# Mutations in a minibinder designed against a BAH domain-containing protein

Target, a BAH domain-containing protein from Euphyllophyta: MAKTKQGKKDVDSYTIKGTNKVVRVGDCVLMRPSDTDKASYVARVERLETDGRGSVRVRVRWYYRPEESKGGRRQFHGAKELFLSDHFDTQSAHTIEGKCVVHSFKNYTKLDNVGPEDFFCRFEYKAATGAFTPDRVAVYCKCEMPYNPDDLMVQCEGCKDWFHPSCMGMTIEQAKKLDHFLCSDCVKENGTKRPSNSYLASPNSDSKVEPKRRKR

Starting minibinder, 90 residues: MSDERRRLRLRLEEGGRTFVAEVEASAGQVIVVTLLVENDDGELERIEQPFAFDQTVTAIEAWARRDLDFRVNEGFRLVRFTATTAPAAR

Predicted structure:
């Protein structure tokens, strides 16, 4: 909704009622839906303004859950994954329930501990078309799926690709016990014989997010 | 480019009521979804959003739900929920 209001002024911050938490432009927030049975919305604060009468209004850019997108939730979407949409709204700031952090994907995968108010985003989403930006990301394993940070993955010593244990016919517990893993293609290449040598590191770009072995 | 046609049935619930918008679209068209909302003072707001021909019912309904929730939080109620077609730009 586009509005023209006399007396509107930008403000630097808003303090969430009943708390000491201060919201500024660029922060991410949890916002109350109209139906209390629904989960809070997540948004990025784009603008804070007053109407000259002391009311604070917030312009936000919504984050969408995978379930809300054209393709729905896919297996590679993390439980805390959000998409930054092109859907903006302006509403009263008292709808803000709290603050949260929406990390870049790279930073999220480096977290030691993921808290209840941590989320991540690697895609922008256009609500009209269902299009994602970027429209291509690195894929892994025989299933050729993007990395889900909630998955445990194991790296093949032969080809250096990353694999889901289930795609290799093993349980998570079996995968955790492995010292040296070869994928089915690399096992077939050498029969039942396994090379014992570790390969010297090839150069790796810090801009590329590598899977991690972890349980969540 | 194609003579493909789609019929969509969109649902949106508000105030204990279910609103249904139906539209039939051809591949060269966009689907225009309209929310008409009214506050206690009788002020009307009309929100229109075009969607690509191949956008899904689930995604359109999710957009409409979120946009409606904002309006309900501001004291509006849904009056009409419709879907029509328009030519695509190219």
């Amino acid at each position: 909704m586009a509005k023209t209001k006399q007396g509107k002024k930008d403000v630097d911050s808003y303090t969430i009622k009943g708390t000491n938490k201060v919201v500024r432009v660029g922060d991410c927030v949890l916002m109350r839906p109209s139906d209390t049975d629904k989960a809070s919305y997540v948004a990025r604060v784009e603008r804070l303004e007053t109407d000259g009468r002391g009311s604070v209004r917030v312009r936000v850019r919504w984050y969408y859950r995978p379930e809300e997108s054209k393709g729905g939730r896919r297996q590679f979407h993390g439980a805390k994954e959000l998409f930054l949409s092109d859907h903006f709204d302006t509403q009263s700031a008292h709808t803000i329930e709290g603050k949260c952090v929406v990390h870049s994907f790279k930073n999220y995968t480096k977290l030691d501990n993921v808290g209840p108010e941590d989320f991540f985003c690697r895609f922008e989403y256009k609500a009209a078309t269902g299009a994602f930006t970027p429209d291509r990301v690195a894929v892994y394993c025989k299933c050729e799926m993007p990395y889900n940070p909630d998955d445990l993955m194991v790296q093949c010593e032969g080809c250096k690709d990353w694999f889901h244990p289930s795609c290799m016919g093993m349980t998570i517990e079996q995968a955790k016990k492995l010292d040296h893993f070869l994928c089915s293609d690399c096992v077939k290449e050498n029969g039942t014989k396994r090379p014992s040598n570790s390969y010297l590191a090839s150069p790796n770009s810090d801009s590329k997010v590598e899977p991690k072995r972890r349980k969540r | 480019m194609s003579d493909e046609r789609r019929r969509l049935r969109l649902r949106l619930e508000e105030g204990g009521r279910t609103f249904v918008a139906e539209v039939e679209a051809s591949a060269g068209q966009v689907i225009v979804v309209t929310l008409l909302v009214e506050n206690d003072d009788g002020e009307l707001e009309r929100i229109e959003q075009p969607f690509a021909f191949d956008q899904t019912v689930t995604a359109i309904e999710a957009w409409a739900r979120r946009d409606l929730d904002f309006r309900v939080n501001e004291g509006f109620r849904l009056v009409r929920f419709t879907a029509t077609t328009a030519p695509a730009a190219r």

The target site combined aromatic residues (Tyr41, Trp62, Tyr64) with charged and polar ones (Arg57, Glu68, Lys70, His87, Asp89, Gln91) and a loop spanning Ala127 to Thr129. The binder faced it with its first helix, its fourth strand and the loop between them.

All structures and binding outcomes were computed, and none came from measurement. Each mutant was compared with the parent sequence, the best design up to that point, which changed only where stated. Mutations always refer to the binder.

## Asp54Gln + Thr58Lys

The Asp54Gln + Thr58Lys mutant was predicted to perform far worse than the parent sequence. Binder loop residue Asp54 had formed a salt bridge with target Lys70, while helical Thr58 only grazed target Glu67. No reliable complex emerged. Neutralizing Asp54 and adding a positive charge nearby may both have disfavored the approach to Lys70.

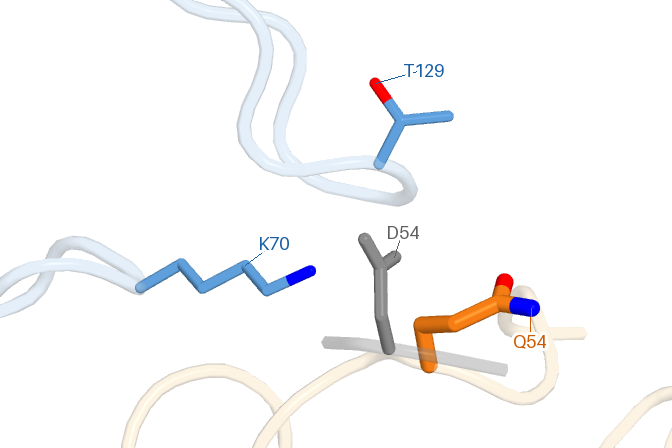
Asp54Gln with target Lys70 and Thr129, showing the old side chain in gray, the new one in orange and target residues in blue. Each close-up shows one of several predicted models, with close polar atoms joined by dashes; the text follows the consensus of the predictions, so the two can differ.

## Asp54Phe + Gln55Asn

With Asp54Phe + Gln55Asn, the modelled grip on the target was far looser, and the binder's placement was uncertain. Binder Gln55 had rested against target Lys70 and hydrogen-bonded to Tyr125 and the Ala127 backbone. The shorter asparagine might not reach these partners, and phenylalanine could not replace the Asp54 salt bridge.

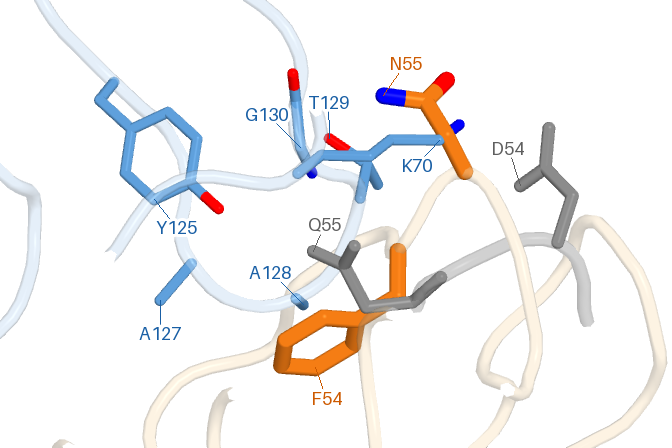
Asp54Phe + Gln55Asn, overlaid on the parent pose, with target Lys70, Tyr125 and Ala127.

## Arg66Ile + Phe70Leu

The binder carrying Arg66Ile + Phe70Leu was expected to bind far less avidly. In the binder helix, Arg66 had lain against target Tyr41, Trp62, Tyr64 and His87, hydrogen-bonded to the Tyr63 backbone and formed a salt bridge with Glu68. Binder Phe70 had contacted target Asp89, Thr90 and Gln91. No dependable pose was found, plausibly because isoleucine lacks arginine's reach and charge, although leucine may have contributed.

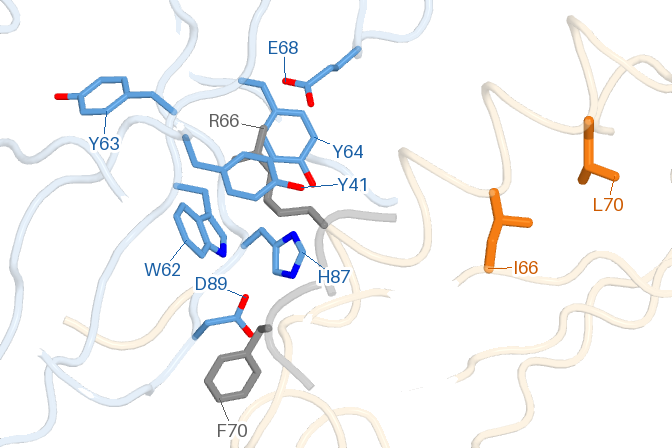
Arg66Ile + Phe70Leu, overlaid on the parent pose, with target Tyr41, Trp62, Tyr64, Glu68 and Asp89.

## Asp54Trp + Ala59Gln

The Asp54Trp + Ala59Gln mutant ranked far below the parent sequence for predicted binding and could not be placed with confidence. The salt bridge to target Lys70 again lost its acidic partner. Helical Ala59 of the binder had lightly brushed target Glu68, Ser69, Lys70 and Tyr125, where glutamine may have been too bulky.

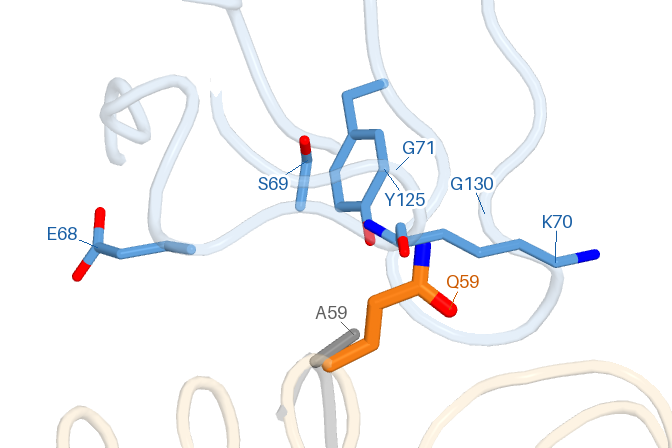
Ala59Gln, overlaid on the parent pose, with target Glu68, Ser69, Lys70 and Tyr125.

## Glu45Ala + Phe51Pro

Under Glu45Ala + Phe51Pro, computed binding was severely impaired, with no trustworthy pose. Both positions lay in the binder's fourth strand, where Glu45 had no stable target contact and Phe51 leaned on target Ala127 and Ala128. Proline removed the ring and may have distorted the strand just before binder Ala52, whose backbone hydrogen-bonded to that of target Ala128.

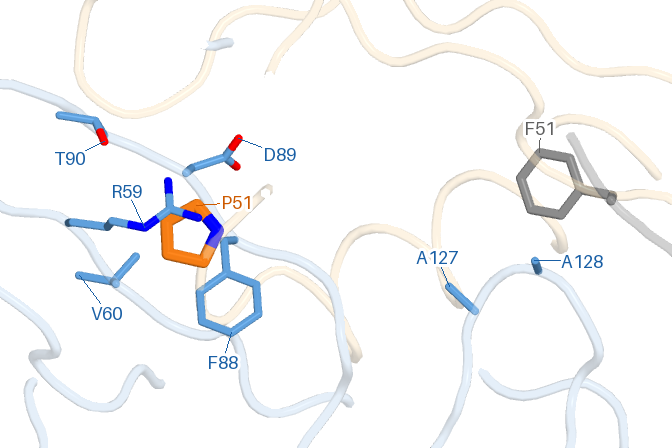
Phe51Pro, overlaid on the parent pose, with target Ala127 and Ala128.

## Pro50Ile + Arg66Met

The Pro50Ile + Arg66Met mutant performed far worse in the predictions. Binder strand position 50 stayed in marginal contact with target Ala128. Met66 still lay against target Tyr41, Trp62 and Tyr64, but lost the His87 contact, the Tyr63 hydrogen bond and the Glu68 salt bridge. This suggested that filling the aromatic pocket was insufficient without arginine's charged tip.

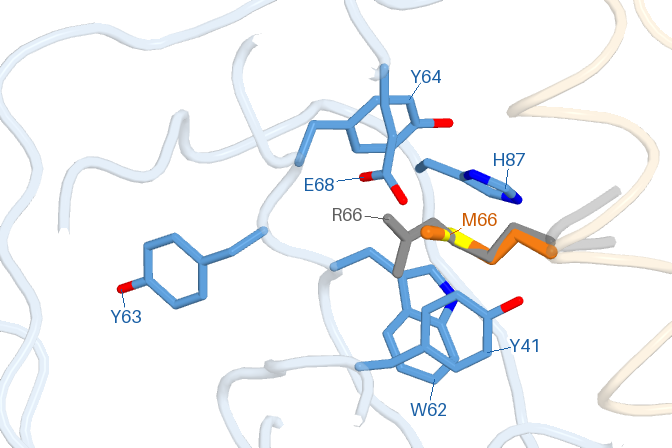
Arg66Met with target Tyr41, Trp62, Tyr63, Tyr64, Glu68 and His87.

## Gln55Thr + Glu74Thr

Once Gln55Thr + Glu74Thr was introduced, the binder was predicted to hold the target far more loosely. Helical Glu74 of the binder had formed a salt bridge with target Arg57, contacted Gln91 and hydrogen-bonded to the Ser92 backbone. The mutant's pose was unresolved. Short, neutral threonines probably could not reproduce the polar contacts of either Glu74 or Gln55.

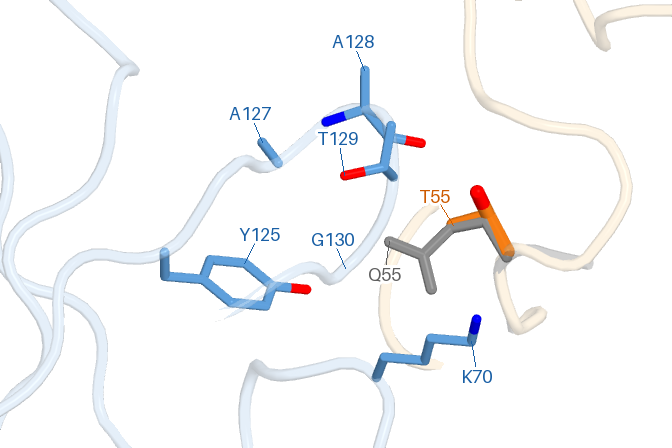
Gln55Thr, overlaid on the parent pose, with target Lys70, Tyr125 and Ala127.

## Glu45Leu + Arg65Asp

The Glu45Leu + Arg65Asp binder was expected to bind much less avidly and gave no convincing complex. Binder Glu45 had no lasting target contact, and helical Arg65 only skimmed target Lys38 and Tyr41. The contacts did not explain this result, since an acid near Lys38 might have seemed favorable.

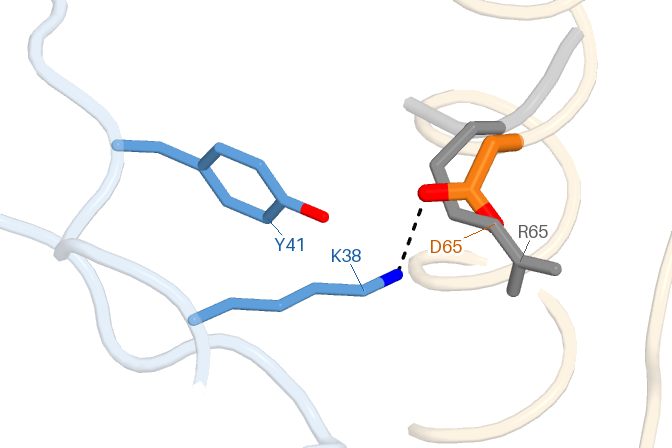
Arg65Asp with target Lys38 and Tyr41.

## Trp63Phe + Arg66Pro

Against the parent sequence, Trp63Phe + Arg66Pro ranked far lower for modelled binding, with no reliable placement. Binder Trp63 had rested on target His87, which phenylalanine might also have done. Proline was the likelier cause, as it removed the Arg66 side chain and tends to break helices.

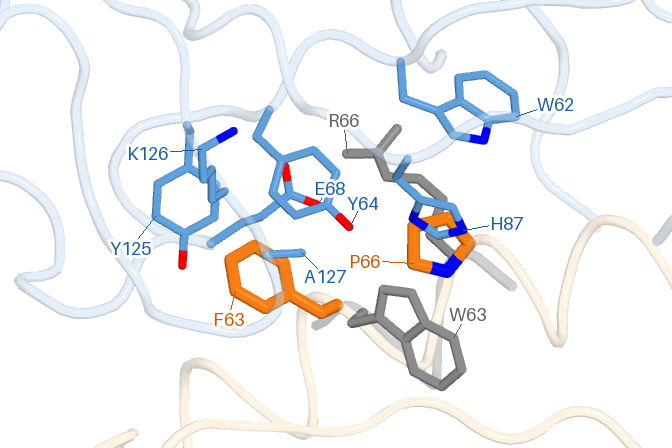
Trp63Phe + Arg66Pro, overlaid on the parent pose, with target Trp62, Tyr64, Glu68 and His87.

## Glu45Ile + Arg66Leu

With Glu45Ile + Arg66Leu, predicted binding was greatly impaired and the pose remained uncertain. Leucine suits a helix but could not pair with target Glu68 or hydrogen-bond to the Tyr63 backbone. An additional cost from replacing binder Glu45 could not be excluded.

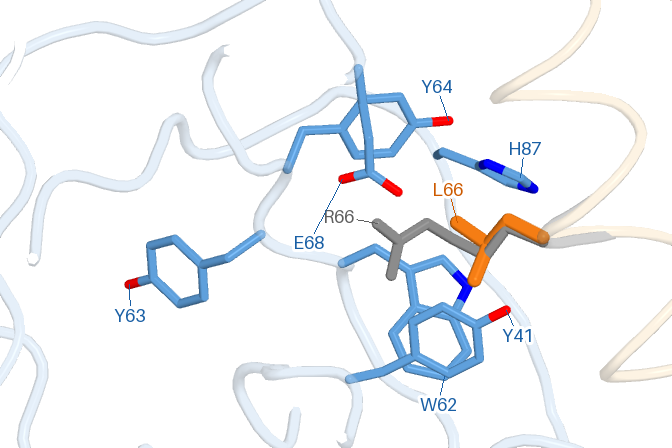
Arg66Leu, overlaid on the parent pose, with target Tyr41, Trp62, Tyr63, Tyr64 and Glu68.

## Arg11Glu + Trp63Arg

The Arg11Glu + Trp63Arg mutant was predicted to perform better and became the parent sequence. Position 11, in the binder's first strand, made no persistent target contact before or after. Arg63 kept tryptophan's packing against target His87 and added a hydrogen bond to it, which may have helped, although neither mutation was tested alone. The gain came despite binder Phe51, Gln55 and Phe70 losing contact with target Ala127, Tyr125 and Thr90, respectively.

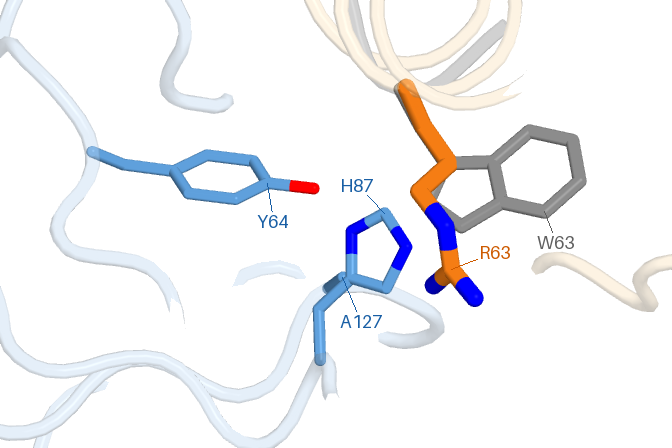
Trp63Arg with target Tyr64, His87 and Ala127.

## Arg65Trp + Asp69Tyr

After Arg65Trp + Asp69Tyr, the computed grip was far looser than that of the new parent sequence, and no credible pose was obtained. Binder Asp69, in the helix, had fitted against target Ser34 and Tyr41 and hydrogen-bonded to both. The bulky rings may have crowded this region, outweighing any relief of repulsion between binder Arg65 and target Lys38.

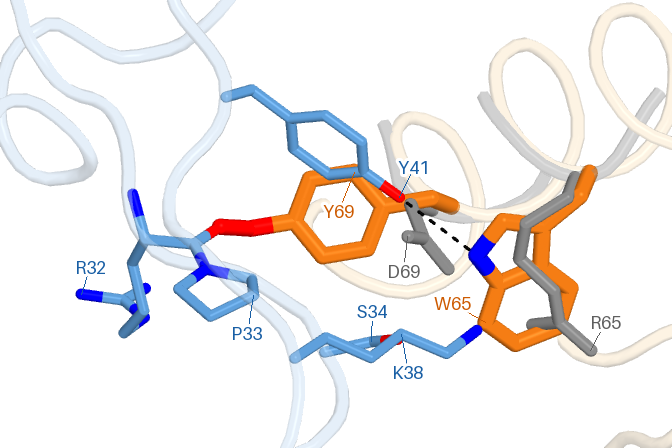
Arg65Trp + Asp69Tyr with target Ser34, Lys38 and Tyr41.

## Ala59His + Arg66Phe

The binder with Ala59His + Arg66Phe was expected to bind far less avidly and could not be positioned reliably. Phenylalanine offered a ring to the target's aromatic pocket but, like the other Arg66 replacements, no charge for Glu68. Histidine may also have crowded the neighboring target residues Glu68 to Lys70.

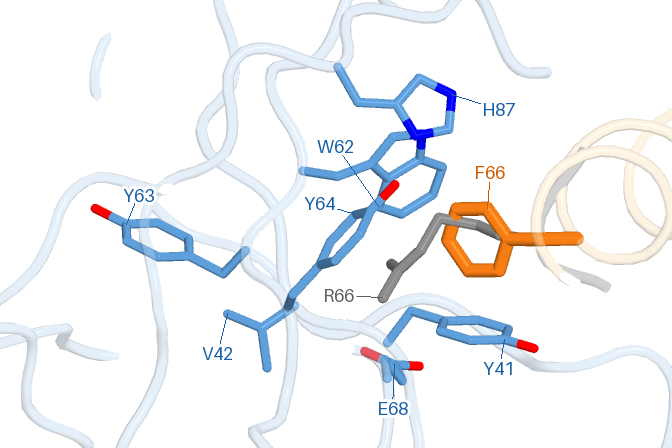
Arg66Phe with target Tyr41, Trp62, Tyr64 and Glu68.

## Pro50Arg + Phe70Met

The Pro50Arg + Phe70Met mutant ranked higher for predicted binding and became the parent sequence. Binder position 50 still only grazed target Ala128. Phe70 had by then contacted target Trp62 and Gln91, and Met70 kept these while also reaching Tyr41 and Thr95. Its flexible chain may have fitted this surface better, though its effect was not isolated.

Elsewhere, binder Arg63 gained contact with target Ala127, and binder Asp69 with target Pro33 and the Ser34 backbone. Target His87 lost its hydrogen bond to Arg63 and its packing with Arg66, and binder Thr56 lost a hydrogen bond to the target Lys70 backbone.

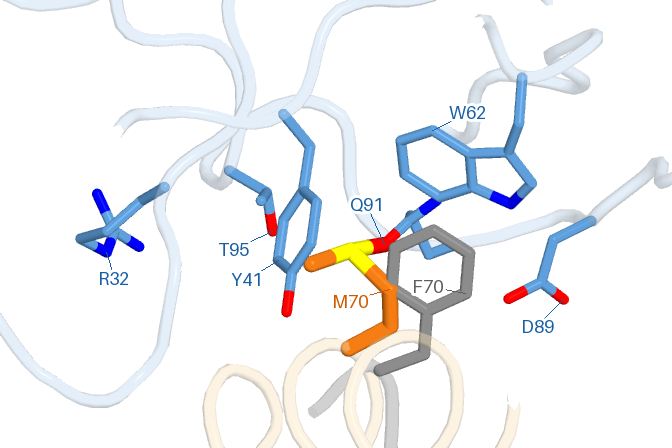
Phe70Met with target Tyr41, Trp62, Gln91 and Thr95.

## Asp67Asn + Asp69Tyr

Under Asp67Asn + Asp69Tyr, modelled binding was severely impaired. In the binder helix, Asn67 kept the hydrogen bond to target His87 and removed a like-charge approach to Asp89. Tyr69, however, made only glancing contact with target Ser34 and Tyr41, without aspartate's hydrogen bonds. The binder shifted, and its Thr56 left target Lys70. Since both Asp69Tyr mutants fared poorly, that mutation was the likelier cause.

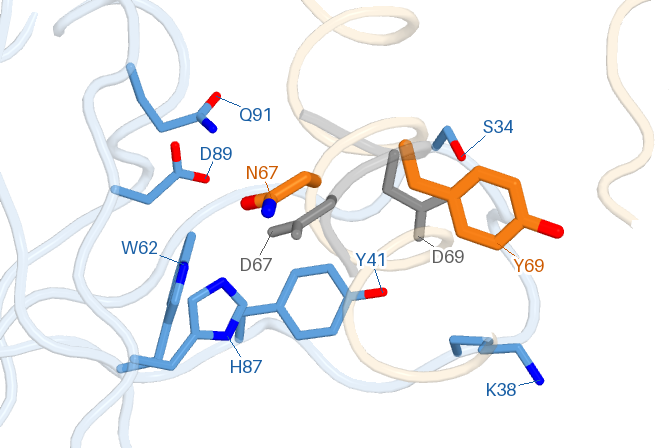
Asp67Asn + Asp69Tyr with target Ser34, Tyr41, His87 and Asp89.

## Final design and target preferences

The best design carried Arg11Glu + Pro50Arg + Trp63Arg + Phe70Met and ranked far above the starting design for predicted binding, with a confidently modelled interface.

Final sequence: MSDERRRLRLELEEGGRTFVAEVEASAGQVIVVTLLVENDDGELERIEQRFAFDQTVTAIEARARRDLDMRVNEGFRLVRFTATTAPAAR

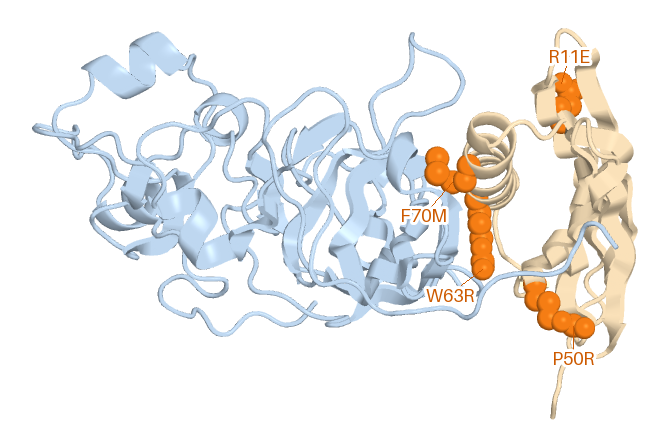
The final complex, with the target in pale blue, the binder in pale orange and side chains differing from the start as orange spheres.

Because mutations came in pairs, individual preferences were inferred. The predictions favored arginine at binder position 66, lying among target Tyr41, Trp62 and Tyr64 and pairing with Glu68. They favored acids at binder positions 54 and 74, opposite target Lys70 and Arg57, and a compact hydrogen-bond acceptor, aspartate, at 69 beside target Ser34 and Tyr41. Binder Phe51, Ala52 and the long, polar Gln55 held the target's Ala127 to Thr129 loop. Arginine at 63 beside target His87 and flexible methionine at 70 against target Tyr41 and Trp62 each accompanied a predicted gain.

The predictions argued against nonpolar residues at binder position 66, neutral ones at 54, shorter ones at 55, larger ones at 59, tyrosine at 69, and proline at 51 or 66. Mutants replacing binder Glu45 or Arg65 also fared poorly despite little target contact there, so the models favored retaining both.